# Redesigning a minibinder for an archaeal IrrE N-terminal-like domain-containing protein

Target sequence: MKRRLTIINRSKFKTKDIEEIILGLLAGQEAPSFYLICEDVFSCKGIALTNLDKPTIIIFIQDLGQFAKTFVHELTHIQQQAKGYQNEDEAKQKEREIVID

Starting binder, 83 residues: QPFNMYGSGGASKKEMYIAYMLAVAELRLEKFKSEKELEKLFEEFKKDGKKQGVSKKEVKKAVKKRKKSFYKDLKERLKEENQ

This is the structural model for those sequences.
Amino acid sequence: MKRRLTIINRSKFKTKDIEEIILGLLAGQEAPSFYLICEDVFSCKGIALTNLDKPTIIIFIQDLGQFAKTFVHELTHIQQQAKGYQNEDEAKQKEREIVID
Amino acid sequence: QPFNMYGSGGASKKEMYIAYMLAVAELRLEKFKSEKELEKLFEEFKKDGKKQGVSKKEVKKAVKKRKKSFYKDLKERLKEENQ
Repeated sequence: MKRRLTIINRSKFKTKDIEEIILGLLAGQEAPSFYLICEDVFSCKGIALTNLDKPTIIIFIQDLGQFAKTFVHELTHIQQQAKGYQNEDEAKQKEREIVID
Repeated sequence: QPFNMYGSGGASKKEMYIAYMLAVAELRLEKFKSEKELEKLFEEFKKDGKKQGVSKKEVKKAVKKRKKSFYKDLKERLKEENQ
């Protein structure tokens, strides 16, 4: 059984590249179903929304390294919300654990 | 509140509202039965944006490029559904 994310890609980046990054980041992790919206760059890197029908992440992609870090940050907030808390320092720490070269 | 949001990198409330409205529009786009529904949604964003400290001009500027794309996608889907 797949617990699938739905990707809506409005960015200039290829969906396959985005999917490969996400699959690597989610490997071995339990994640609720969520929507992912990818947009071109904006002054905001991304947000997680938890008051919609499903949790939703929107990311304004500058480059794929930044995308990966921002995705983990926002995913952490969704996972925290499911557990009933929020901690920005934890989300920032999860970002730093991502090795992007 | 109309939304619970967690921004990366210190996003302002204005930036978070803009991100929110783009996400909502994208998620509702496939459900609209007419262009009128999409236009109504953008008018609601302008009205609600004012409550969040985001002017109508800021909303219009932020969605200008994406609004065109949303109308194009909607028109194409509605045309296919009528065939």

The site spans a set of target strands, with neighboring loops and helices. The binder's opening loop runs alongside target G46 to T50 and reaches toward target H73, E74 and H77. Its first helix covers largely nonpolar strand residues, including I37, I47, I58 and F60, while its third helix meets the target's charged R10 and E39.

All structures and binding effects described here come from prediction, with none measured in a laboratory. Each candidate makes changes to the template, the best binder so far.

## F3K/M5G/Y20I

What follows from F3K and M5G in the loop, with Y20I in helix 1?

The candidate is a poorer predicted binder. K3 settles against target N51, but G5 gives up methionine's packing on target L49, which I20 still touches. Losing that nonpolar cover may be the cost, though the changes are not tested separately.

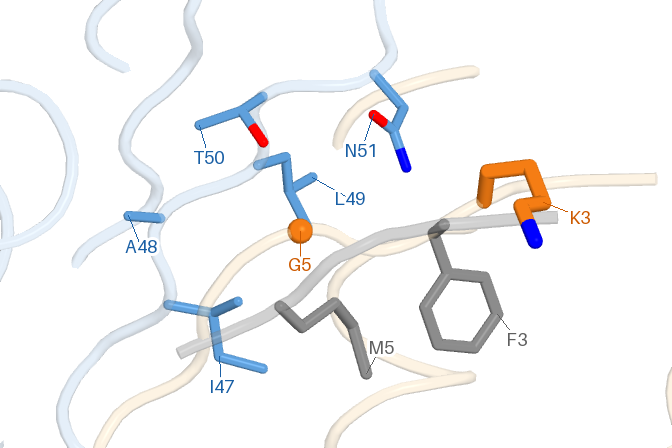
M5G and F3K near target L49 and N51, with old side chains gray, new ones orange and target residues blue. Each close-up shows one of several predicted models, with close polar atoms joined by dashes; some don't hold up in repeat predictions, and the text doesn't count them.

## G7I/S8M/A23Y

How do larger side chains at loop positions 7 and 8 and helix position 23 fare?

They are predicted to be strongly deleterious. I7 reaches target I47, but M8 loses serine's hydrogen bonds to target G46 and E74. Y23 trades target I58 for L49, L52 and T56, and binder Y20 comes off target L49. Lost polar bonds and crowding under the helix could both contribute.

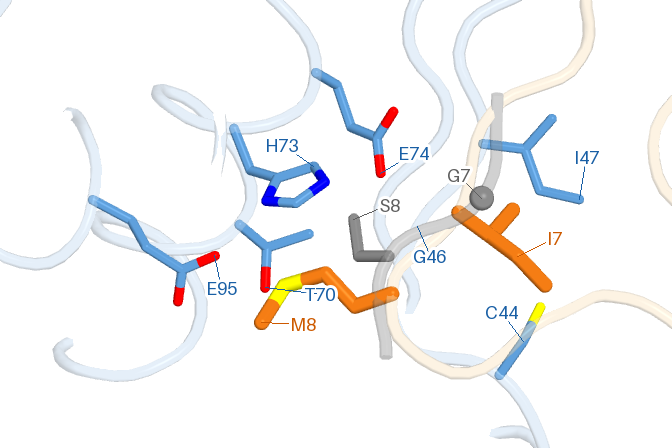
S8M and G7I with target G46, I47, H73 and E74.

## Y6L/L22Y

What if tyrosine leaves loop position 6 and appears at helix position 22?

The pair is predicted to be neutral, so the template stays. L6 loses the hydrogen bond to target Q81 but keeps the backbone bond to A48 and packs on A48, T50, H77 and Q86. Y22 rests on target F60, as leucine does.

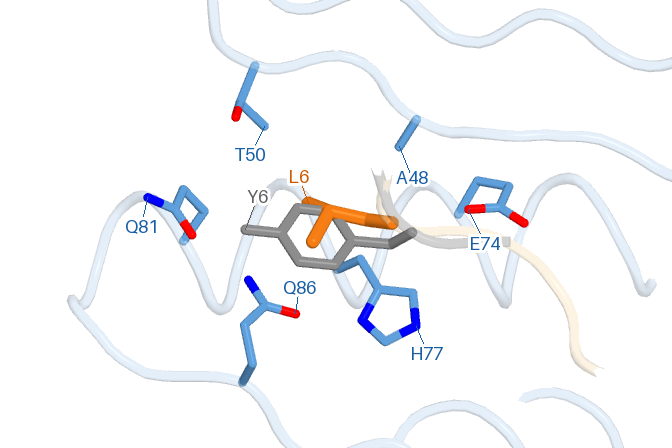
Y6L among target A48, T50, H77, Q81 and Q86.

## A19S/L22M/L27H

How does helix 1 respond to A19S, L22M and L27H?

This is a much poorer predicted binder. S19 only grazes target I47 and F60, where alanine packs, and M22 leaves F60. H27 gains a hydrogen bond to target T56 but loses I37. The helix probably needs the nonpolar contacts it has surrendered.

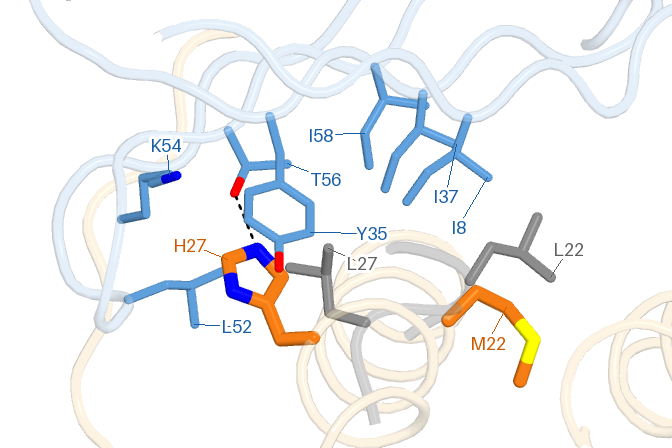
L27H and L22M with target Y35, I37, T56 and I58.

## Y6F/G7P

What comes of removing the hydroxyl at 6 and stiffening the loop at 7?

The predicted effect is neutral, and neither change is kept. F6 holds the backbone bond to target A48 and the packing on H77 and Q86, while P7 adds contact with target I47. Again the bond to target Q81 seems dispensable.

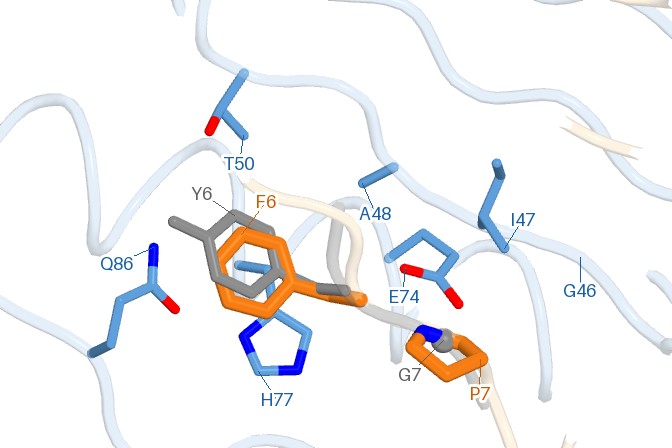
Y6F and G7P beside target I47, A48, H77 and Q86.

## E26H/E30M/K40D

What happens with E26H and E30M in helix 1, plus K40D in helix 2?

The result is a better predicted binder and becomes the template. H26 still packs on target I8, R10 and I37, but exchanges the salt bridge with R10 for a hydrogen bond to target E39. M30 adds contact with target I8, and position 40 has no lasting contact either way. Removing an acid near target E39 and extending the nonpolar surface are both plausible reasons.

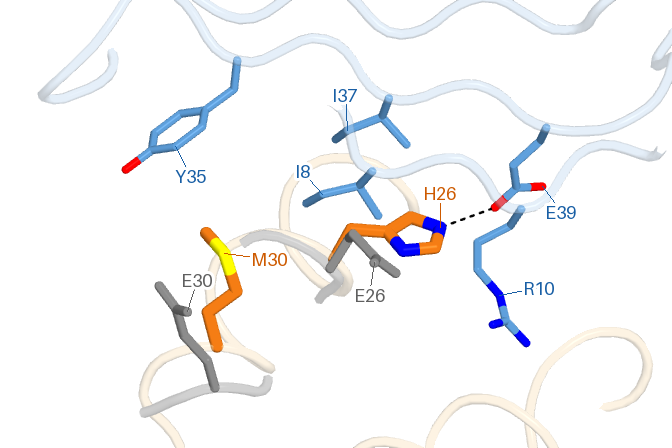
E26H and E30M facing target I8, R10, I37 and E39.

## Y6F/H26D

How does Y6F combine with an aspartate at 26?

The combination is predicted to be highly deleterious. D26 forms a salt bridge with target R10, but loses I37 and brings negative charge close to E39. F6 leaves its place by target A48 and H77. Since F6 sits there comfortably in Y6F/G7P, D26 is the likelier cause.

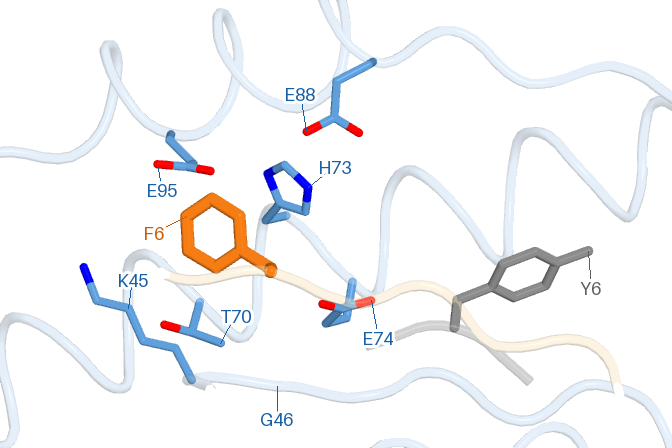
Y6F near target G46, H73 and E74, with the old binder laid onto the new pose.

## F3V/A23N

What do valine at loop position 3 and asparagine at helix position 23 do?

They give a far poorer predicted binder, with no reliable placement on the target. In the template, F3 merely brushes target N51, whereas A23 packs on I58. A larger, polar group may fit badly against that isoleucine, but there are no new contacts to confirm it.

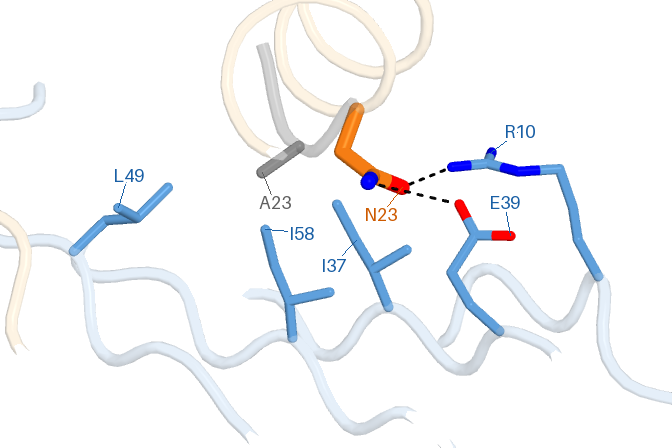
A23N with target I37, L49 and I58.

## Y6L/L27F

What about leucine at 6 together with phenylalanine at 27?

These changes are predicted to be severely deleterious, leaving the binding position uncertain. Y6L is tolerated in an earlier candidate, so suspicion falls on F27. Its rigid ring may not fit where leucine nestles among target Y35, I37 and T56.

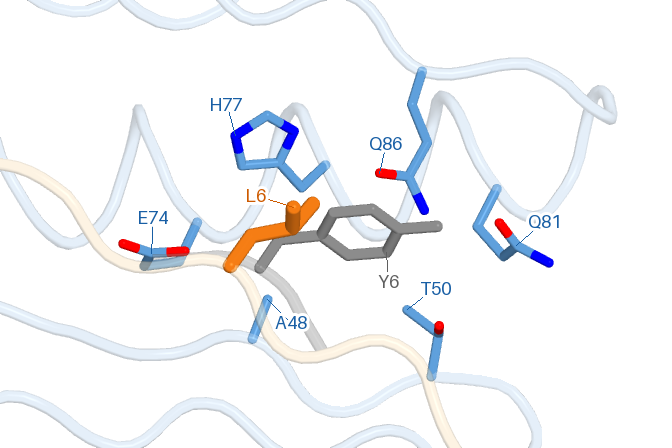
Y6L with target A48, T50, H77 and Q86.

## E15P/A23L/H26F

How does helix 1 take E15P, A23L and H26F?

The candidate is a much poorer predicted binder, and no trustworthy complex emerges. Proline cannot supply glutamate's side-chain hydrogen bond to target S43, nor phenylalanine histidine's bond to target E39. L23 also adds bulk over target I58. Any of these could be responsible.

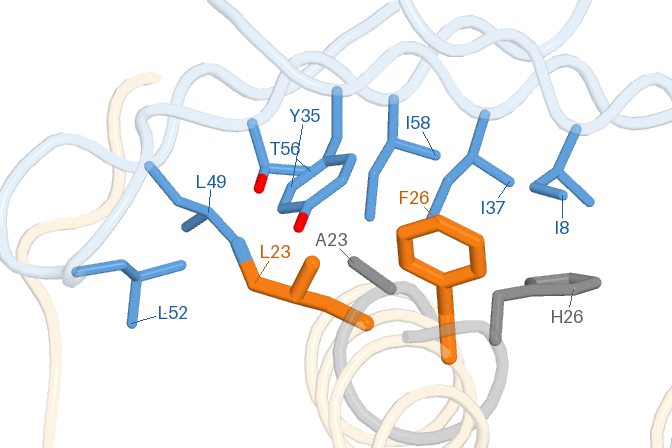
H26F and A23L with target I8, Y35, I37 and I58.

## A23W/L27R

What is the effect of tryptophan at 23 and arginine one helical turn later?

The prediction is strongly deleterious, despite new hydrogen bonds from W23 to target T56 and from R27 to target Y35. Like Y23, W23 leaves target I58 for L49, L52 and T56, and binder Y20 loses L49. R27 abandons target I37 and T56. The new bonds apparently cannot replace a close nonpolar fit.

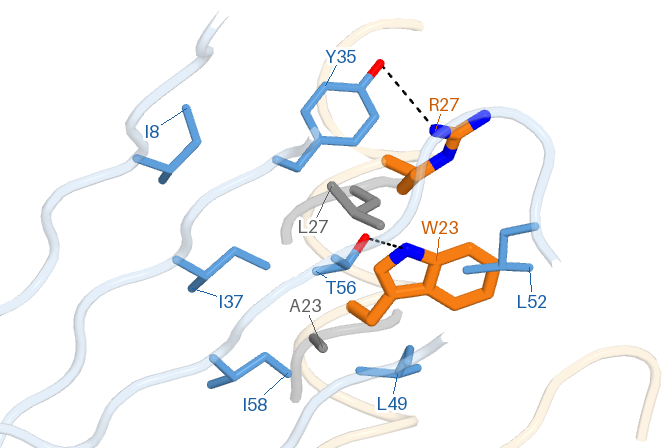
A23W and L27R among target Y35, I37, L49, T56 and I58.

## G7P/E15D/H26D

What does proline at 7 bring alongside aspartates at 15 and 26?

The three make a poorer predicted binder. P7 touches target I47, and D15 preserves the hydrogen bond to target S43. D26 again pairs with target R10 while lying near the like-charged E39. Repulsion in place of histidine's hydrogen bond would fit both candidates carrying D26.

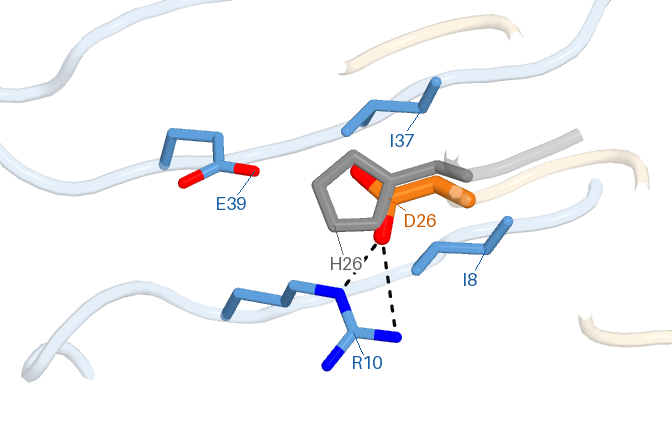
H26D with target I8, R10, I37 and E39.

## S8N/M16W/L27H

How do S8N in the loop and M16W and L27H in helix 1 turn out?

Together they are predicted to be very deleterious. N8 loses the hydrogen bonds to target G46 and E74, while W16 keeps methionine's contact with target I47. H27 moves from target Y35, I37 and T56 to L52 and D53. Both the loop and the helix thus appear less well anchored.

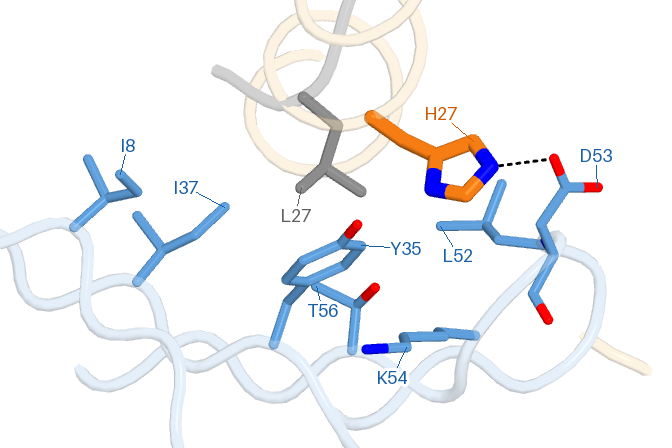
L27H with target Y35, I37, L52, D53 and T56.

## G7H/E15D/R66E

What happens when G7H and E15D accompany a charge reversal at 66 in helix 3?

The set is predicted to be neutral and is not adopted. E66 replaces arginine's salt bridge to target E39 with one to target R10, and D15 still bonds to target S43. H7 gains a backbone hydrogen bond to target H73, as binder S8 loses bonds to G46 and E74. These exchanges may roughly cancel.

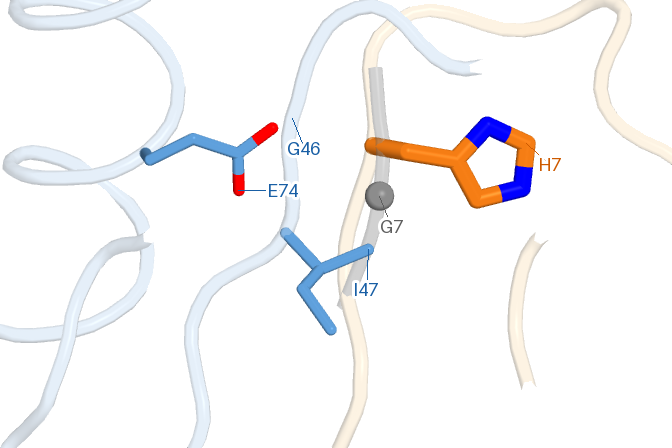
G7H beside target G46, I47 and E74.

## L22Y/V24M

What do L22Y and V24M do in the middle of helix 1?

They are predicted to be beneficial, and both enter the template. Y22 stays on target F60, and M24 lightly touches target L49 and L52, where valine has no stable contact. Binder A19 gains target C44, and R66 bonds to the backbone of target D40. Y22 also appears in a neutral candidate, so M24 may matter, but these modest contact shifts do not fully explain the gain.

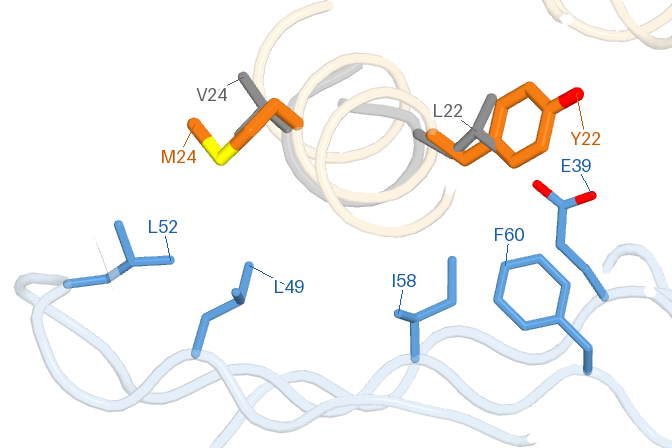
L22Y and V24M with target L49, L52, I58 and F60.

## M5F/Y6W/G7Q

How does the loop handle three larger residues in a row?

The candidate is predicted to be neutral, leaving the template unchanged. F5 loosens its hold on target I47, and W6 keeps target H77 but loses the backbone bond to A48. Q7 packs on target C44, G46 and I47, perhaps making up the difference.

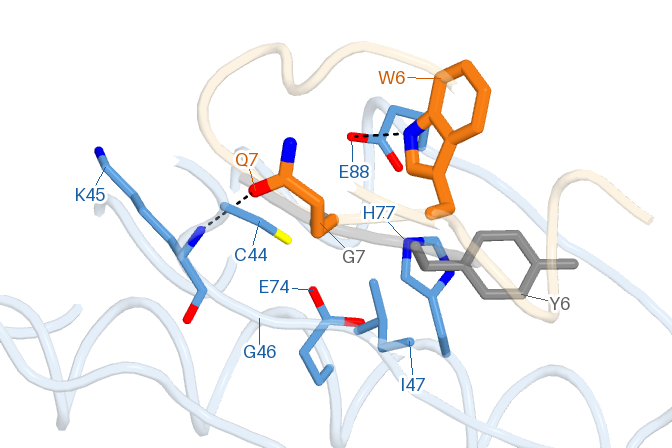
Y6W and G7Q with target C44, G46, I47 and H77.

## S8Q/R66H/F70R

What results from S8Q in the loop with R66H and F70R in helix 3?

This is a far poorer predicted binder, without a dependable binding geometry. Glutamine may crowd serine's spot against target H73. Histidine is unlikely to reproduce arginine's salt bridge to target E39, and R70 adds positive charge in the region of target R10. None of these explanations can be singled out.

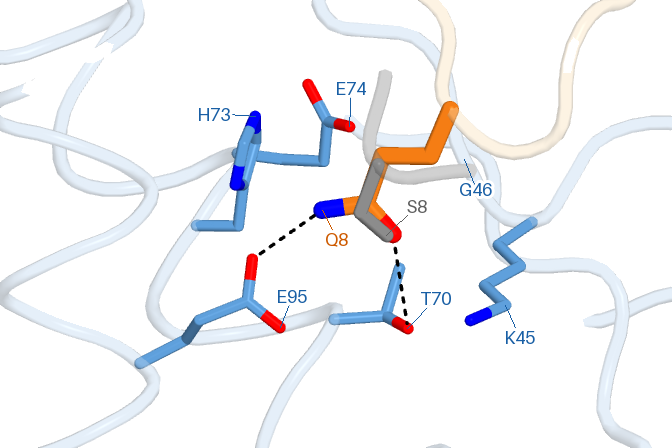
S8Q with target G46, H73 and E74.

## What this target wants

The best design carries L22Y/V24M/E26H/E30M/K40D. It is a far better predicted binder than the start, with a confidently modelled interface.

Final sequence: QPFNMYGSGGASKKEMYIAYMYAMAHLRLMKFKSEKELEDLFEEFKKDGKKQGVSKKEVKKAVKKRKKSFYKDLKERLKEENQ

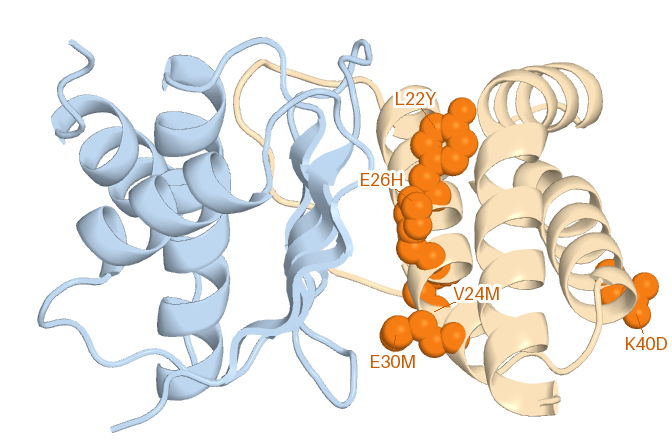
The whole final complex, with the target pale blue, the binder pale orange and side chains that differ from the start as orange spheres.

The predictions favor a helix 1 that lies closely on the target's strands. Binder A19 meets target C44, I47 and F60, A23 meets I58, and L27 fits among Y35, I37 and T56. Every candidate that replaces one of these three is a much poorer predicted binder, although each includes other changes. Small nonpolar residues at 19 and 23 and leucine at 27 look safest.

Around that core, the predictions favor tyrosine at 22 on target F60, methionines at 24 and 30, and histidine at 26 bonding to target E39. Aspartate at 26 looks worth avoiding, even with its salt bridge to target R10. Binder R66 and D73 pair with target E39 and R10, though a reversed charge at 66 can find a new partner. Either glutamate or aspartate at 15 can bond to target S43.

In the loop, the predictions allow several hydrophobic or aromatic residues at 6 against target H77, and some variety at 7. They favor keeping the small serine at 8 beside target H73, since all candidates with a larger residue there fare much worse.